The starting design is a 65-residue minibinder that lays two helices against an acyltransferase from Sphingobium sp. SCG-1.

Target sequence: MMSSCLPSGAEYMGEAIEHKAMRQSRKLTPLMGFIRYKAAISPRADVETGAWLSVGHNSRVSSFVRICSNGGPVVIGPNTDIGVSSFIGGGREGVRIGRNCLISPHCWIGTSHYEVPASVKVPPDRKQGMIVIGDNVWVGAGAVILDDVAVGSGAIISPNSVVTSNIPENAIVQGNPAKTIFIRR

Starting binder sequence: MSEEDKRERRERLEEMIKQMSEVLAEFNDAAAKLPPSEEVSETRRRFNADMNATMAYVREKIAEL

A model of the two together, with the target as the first chain:
């Protein structure tokens, strides 16, 4: 899953120059990541930095993760792990991820500001809106979370699921589109 | 990473595995009460495999400490 911080359609318009200027500020050393956020950010992660990015303490951003926050806010709570090769970008609508979350490798958490991977079948009436992930959420490997979705605290998103609508607290969901298969107490 | 930070992370990840095991048990208990069907069986199989794989992934993160 190869994702970029270019807006949808930008590859036809040659907008690489715009992103080049932004990319000059987005690579963090492990020491700088620890000083600024008290978080472990891999030097091989591609993280856009600035006023729009917040990463909570003791969180980890693994190698090849791409965080696109120059287009809008990305807020990651404390004690949250972002697995290898995952993408997070919300554009102006934003992405918020709570505390104690596990985002497994190869997830795509993004709004329609960014082009979804070609392998993902997107609902035809996708709505724009913020992505909010609560606390203690486990997102399975390869899962996709799209626009205007609130994932309740304690939810479990099964691997390779495509989440297109709100998920209740403590719900376990599976499939494309993701459907609740169980709600734990 | 300090030794205290490693200890805190180990404890957090171990607690996560414990909670994953409890979720899996709760799910399997509830699923056993449903009428048998191919859909229920497939859903059970997928979730059990998925949760076991997720726990294995977390155990790898612990081993890296």
């Amino acid at each position: 899953m190869m994702s970029s911080c270019l807006p949808s359609g930008a590859e036809y318009m040659g907008e690489a120059i715009e992103h080049k200027a932004m990319r000059q500020s987005r690579k963090l050393t492990p020491l700088m990541g620890f000083i600024r956020y008290k978080a472990a950010i891999s030097p091989r992660a591609d993280v856009e930095t600035g006023a729009w990015l917040s990463v909570g303490h003791n969180s980890r951003v693994s190698s090849f993760v791409r965080i696109c926050s120059n287009g809008g806010p990305v807020v990651i709570g404390p004690n949250t792990d972002i697995g290898v090769s995952s993408f997070i970008g919300g554009g102006r609508e934003g992405v918020r991820i709570g505390r104690n979350c596990l985002i497994s490798p190869h997830c795509w958490i993004g709004t329609s500001h960014y082009e979804v991977p070609a392998s993902v079948k997107v609902p035809p009436d996708r709505k724009q809106g913020m992505i909010v992930i609560g606390d203690n959420v486990w997102v399975g490997a390869g899962a996709v979370i799209l626009d205007d979705v609130a994932v309740g605290s304690g939810a479990i998103i099964s691997p390779n699921s495509v989440v297109t609508s709100n998920i209740p607290e403590n719900a376990i969901v599976q499939g494309n589109p993701a459907k609740t298969i169980f709600i734990r107490r | 990473m300090s030794e205290e930070d490693k200890r805190e992370r180990r404890e957090r990840l171990e607690e996560m595995i414990k909670q994953m095991s409890e979720v899996l048990a709760e799910f399997n208990d509830a699923a056993a009460k449903l009428p048998p069907s191919e859909e229920v069986s497939e859903t059970r199989r997928r979730f059990n495999a998925d949760m076991n794989a997720t726990m294995a992934y977390v155990r790898e993160k612990i081993a890296e400490l």

Along the binder's first helix, Arg9 and Arg12 form salt bridges with the target's Asp81. Further on, Met16, Gln19, Met20 and Val23 gather around target Trp138, while Glu26, Phe27 and Ala30 meet target Phe182. The second helix lies against the target's strand residues Ile172, Gln174 and Ile181 and its loop residues Pro105, Trp138 and Pro159.

All structures and binding changes described here are computational predictions, unconfirmed by measurement. Each mutant makes one edit to the current lead, which at first is the starting design.

Q: The binder's Glu26, in the first helix, rests against target Phe182 and Arg184 and hydrogen-bonds to the backbone of Arg185. Is the Glu26Arg mutant predicted to bind more strongly than the current lead?

A: No, it is predicted to be far weaker, and is dropped. It cannot be placed reliably on the target. A positive side chain beside two target arginines probably brings repulsion where glutamate offered attraction.

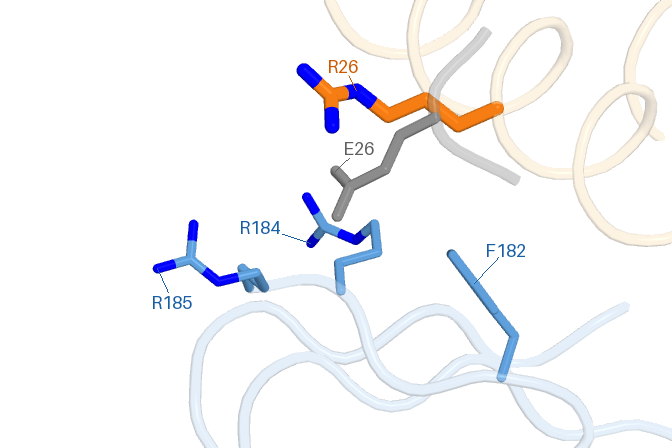
Glu26Arg with target Phe182, Arg184 and Arg185, showing the old side chain in gray, the new one in orange and the target's residues in blue. Only one of the repeated predictions is pictured each time, with dashes for its possible hydrogen bonds; some don't hold up in repeat predictions, and the text doesn't count them.

Q: Leu13, in the binder's first helix, only grazes target Asp81. Does Leu13Val reduce the predicted affinity?

A: Yes, sharply, so leucine stays. Val13 makes no lasting target contact, and binder Met16 loses its hold on target Trp138. Valine is shorter and less comfortable in a helix, so it may unsettle the scaffold that positions the contact residues.

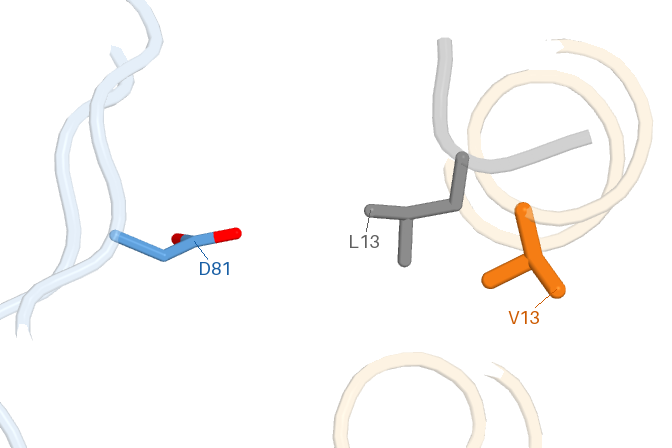
Leu13Val with target Asp81.

Q: Glu8, early in the binder's first helix, brushes target Asn58. How does Glu8Asp affect recognition of the target?

A: Predicted recognition looks essentially the same, and the current lead is unchanged. Aspartate keeps the charge but is a carbon shorter and has no consistent target contact. The faint touch on Asn58 apparently contributes little.

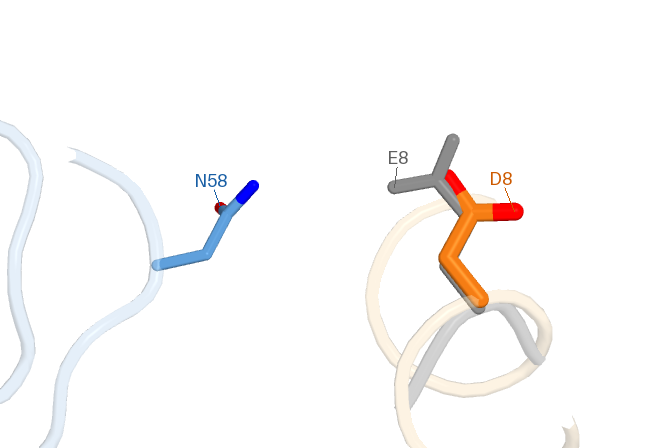
Glu8Asp with target Asn58.

Q: Arg46, in the binder's second helix, lies against target Gln174. Is Arg46Glu likely to harm binding?

A: Yes, it is predicted to be harmful and is not kept. Glu46 hardly reaches Gln174, and binder Met51 comes away from target Trp138. Arginine's length may help seat this helix, though the edit also reverses the charge, and the two effects cannot be separated.

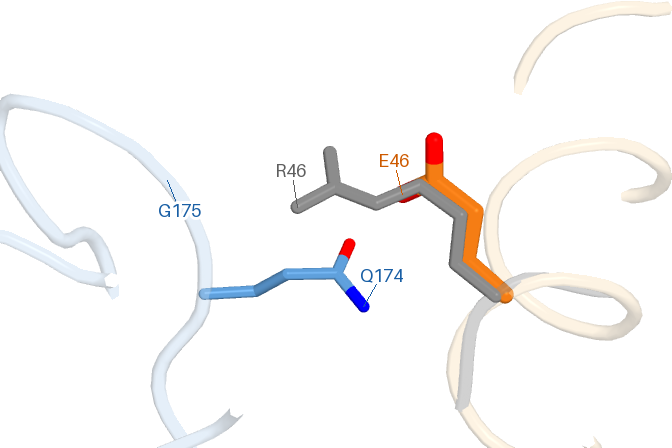
Arg46Glu with target Gln174 and Gly175.

Q: Met51, in the binder's second helix, sits against target Trp138. Does the Met51Leu mutant lose affinity?

A: No, predicted affinity is about preserved, and the current lead keeps methionine. Leucine still meets Trp138, although binder Phe47 loses contact with target Ile181. A hydrophobic side chain of similar size seems to serve equally well against the tryptophan ring.

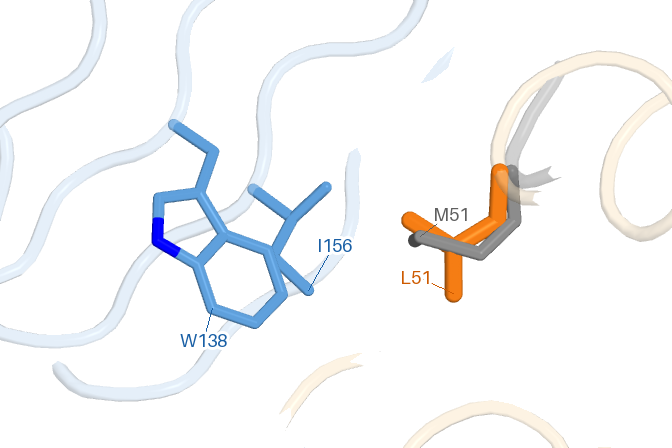
Met51Leu with target Trp138 and Ile156.

Q: Phe47, in the binder's second helix, covers target Ile172 and Ile181. Is Phe47Leu predicted to be a stronger binder than the current lead?

A: No, it is predicted to be weaker, so phenylalanine stays. Leucine reaches both isoleucines, but the surrounding contacts shift. Binder Val23 and Met51 lose target Trp138, and binder Phe27 loses Ile181, while Val23 picks up Ile172 and binder Tyr57 picks up Leu102. The larger ring probably fills this space in a way that keeps both helices well seated.

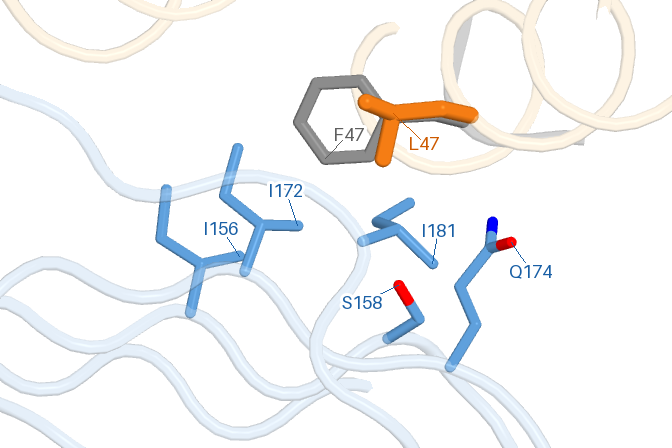
Phe47Leu with target Ile156, Ser158, Ile172, Gln174 and Ile181.

Q: The binder's Leu13, with its light touch on target Asp81, is now replaced by glycine. Does Leu13Gly lower the predicted affinity?

A: Yes, greatly, and the mutant is discarded. No dependable bound arrangement emerges. Glycine removes the side chain and loosens the helix. Together with the valine result, this suggests that leucine supports the binder's own structure, since its target contact is too slight to explain either loss.

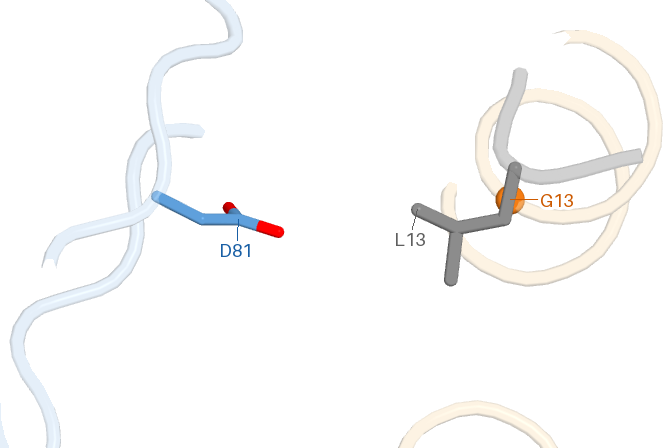
Leu13Gly with target Asp81.

Q: Arg12, in the binder's first helix, leans on target Asn79, hydrogen-bonds to its backbone and forms a salt bridge with Asp81. What does Arg12Asn do to recognition?

A: Predicted recognition suffers badly, and arginine is retained. Asn12 makes a hydrogen bond to Asn79, and binder Tyr57 gains target Leu102, but the salt bridge and the close fit against Asn79 are gone. A short, neutral side chain apparently cannot replace arginine's reach and charge.

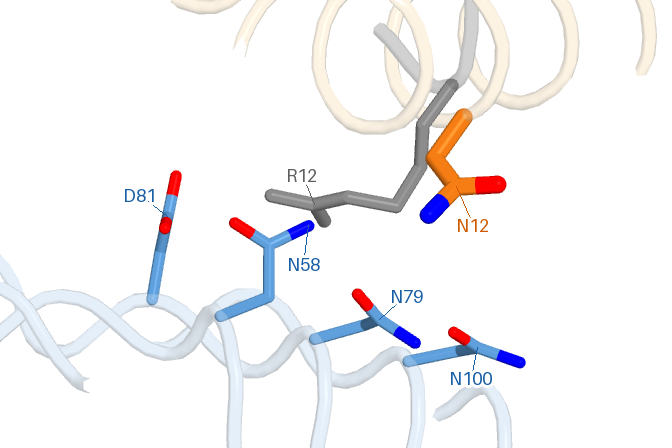
Arg12Asn with target Asn58, Asn79, Asp81 and Asn100.

Q: Gln19, midway along the binder's first helix, rests on target Trp138. Is Gln19Ile likely to be harmful to binding?

A: Yes, it is predicted to be very harmful and goes no further. The binder's position on the target becomes uncertain. Isoleucine is more hydrophobic, but it branches close to the backbone and may be unable to lie along the ring as flexible glutamine does.

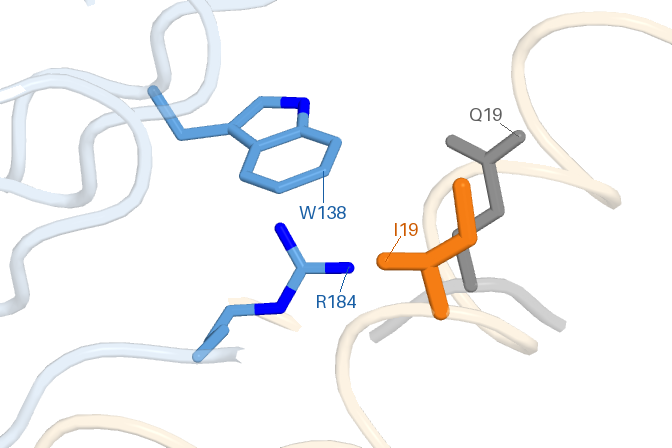
Gln19Ile with target Trp138 and Arg184.

Q: Leu34, in the loop between the binder's helices, has no stable contact with the target. Does the Leu34Ala mutant lose affinity?

A: No, it is predicted to gain affinity and becomes the current lead. Ala34 makes no regular target contact either, so direct contacts do not explain the gain. A smaller side chain might let the loop and helices settle more favorably.

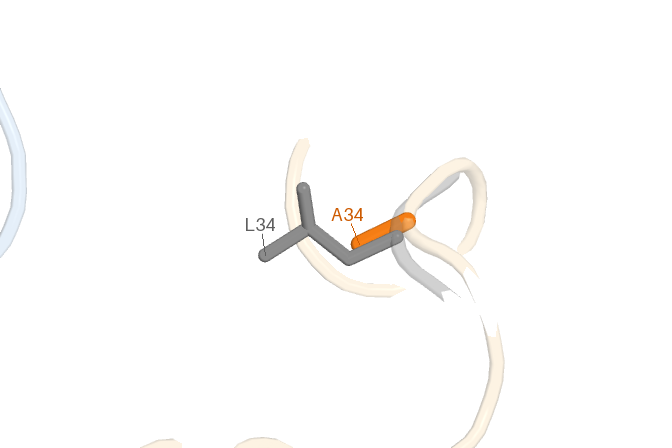
Leu34Ala, with no target residue close enough to be drawn.

Q: Asp50, within the binder's second helix, sits against target Pro159. Is Asp50Pro, added to Leu34Ala, predicted to bind more strongly than the current lead?

A: No, it is predicted to be much weaker and is set aside. There is no trustworthy model of how it docks. Proline lacks the backbone NH that a helix needs for hydrogen bonding, so it probably distorts this one. The result says little about the value of aspartate itself.

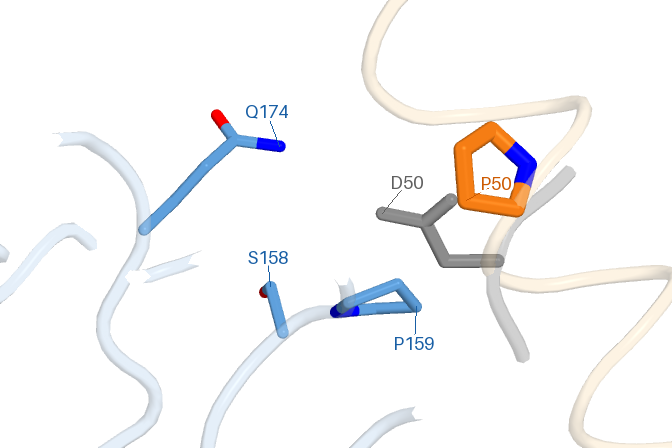
Asp50Pro with target Ser158, Pro159 and Gln174.

Q: Thr54, in the binder's second helix, just skims target Leu102. Does Thr54Met reduce the predicted affinity?

A: No, it raises it, and this mutant, carrying both Leu34Ala and Thr54Met, becomes the current lead. Met54 reaches target Trp138, while binder Met51 gives up a contact with Ile156 that it had in the previous lead. The long, flexible, nonpolar side chain probably covers more of the tryptophan than threonine can.

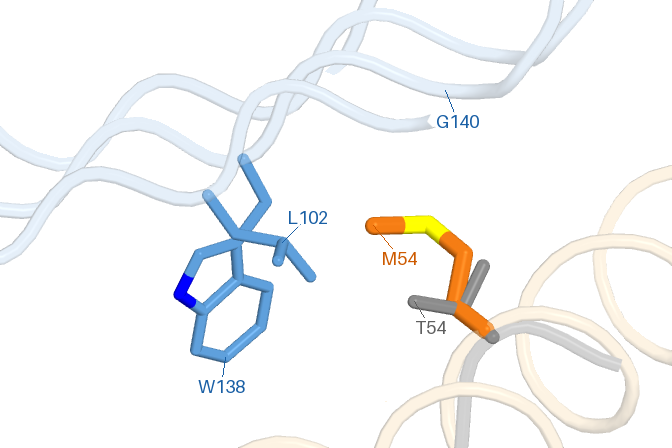
Thr54Met with target Leu102, Trp138 and Gly140.

Q: In the current lead, the first helix's Phe27 lies against target Phe182. What effect does Phe27Tyr have on recognition?

A: Recognition is predicted to be much the same, and the edit is not carried forward. Tyrosine keeps the contact with Phe182. The aromatic ring seems to do the work, with the added hydroxyl tolerated but bringing no evident benefit.

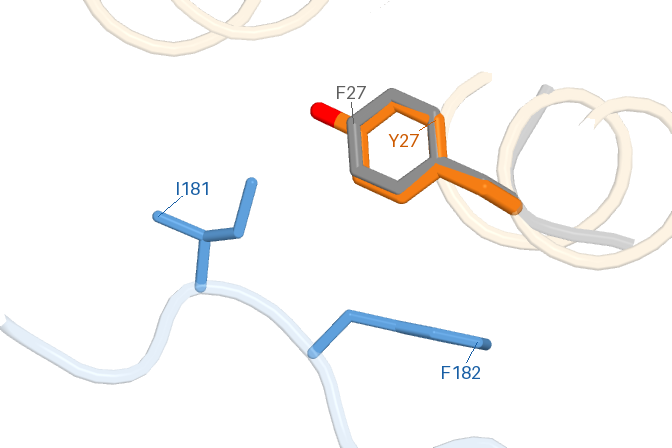
Phe27Tyr with target Ile181 and Phe182.

Q: The binder's Arg12 now rests on target Asn79 and hydrogen-bonds to it, without the earlier salt bridge to Asp81. Is Arg12Thr likely to harm binding?

A: Yes, harm is predicted, so arginine stays. Threonine loses the hydrogen bond and only brushes Asn79 and Asn100, though binder Met51 regains target Ile156. As with asparagine, the side chain is probably too short to lie along this loop. Arginine thus appears useful even without its salt bridge.

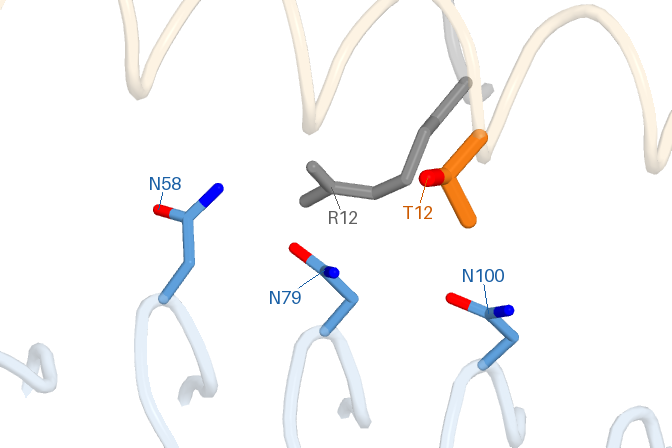
Arg12Thr with target Asn58, Asn79 and Asn100.

Q: The binder's Met54 sits against target Trp138. Does the Met54Ala mutant lose affinity?

A: Yes, a loss is predicted, and methionine is kept. Alanine still touches Trp138, but binder Val23 loses that residue and binder Phe47 loses target Ile181. The hydrogen bond from binder Arg12 also shifts to the backbone of Asn79. Since methionine outperforms both threonine and alanine, its nonpolar bulk probably matters more than merely reaching the ring.

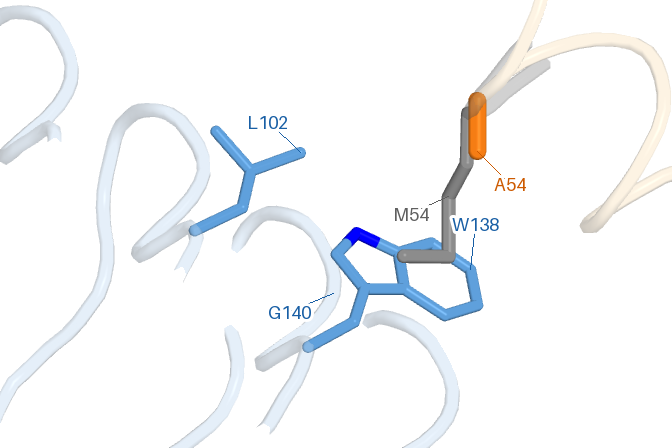
Met54Ala with target Leu102, Trp138 and Gly140.

The best design overall carries Leu34Ala and Thr54Met. It is predicted to bind better than the starting design, and its interface is modelled with confidence.

Final binder sequence: MSEEDKRERRERLEEMIKQMSEVLAEFNDAAAKAPPSEEVSETRRRFNADMNAMMAYVREKIAEL

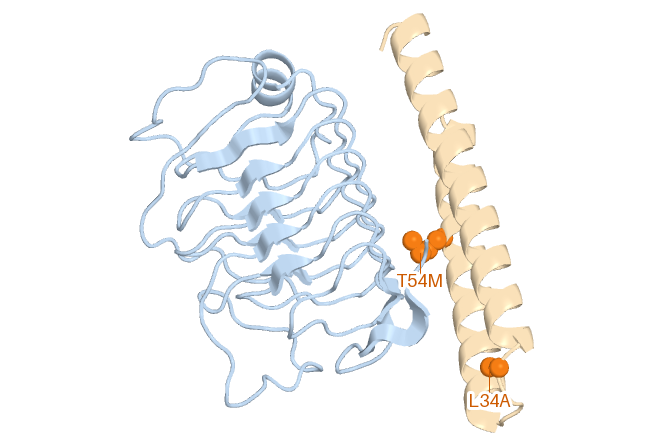
The whole final complex, with the target in pale blue, the binder in pale orange and the side chains that differ from the start as orange spheres.

The predictions favor a binder that surrounds the target's Trp138, here with Met16, Gln19, Met20, Val23, Met51 and Met54. Binder position 54 does best with long, nonpolar methionine, position 51 accepts methionine or leucine, and position 19 prefers glutamine to isoleucine. The target's hydrophobic strands suit aromatic rings: phenylalanine at binder position 47 over Ile172 and Ile181, and phenylalanine or tyrosine at 27 against Phe182.

Around that center, the predictions favor arginine at binder position 12 by target Asn79, arginine at 46 by Gln174, and glutamate at 26 beside Arg184 and Arg185. Binder Arg9 keeps its salt bridge to target Asp81, though no mutant tests it. Positions with little or no target contact also count, with leucine preferred at 13 and alanine at 34.

The changes predicted to weaken binding, and so best avoided, are charge reversals at 26 and 46, smaller side chains at 12, 47 and 54, isoleucine at 19, and residues that suit a helix poorly, such as valine or glycine at 13 and proline at 50.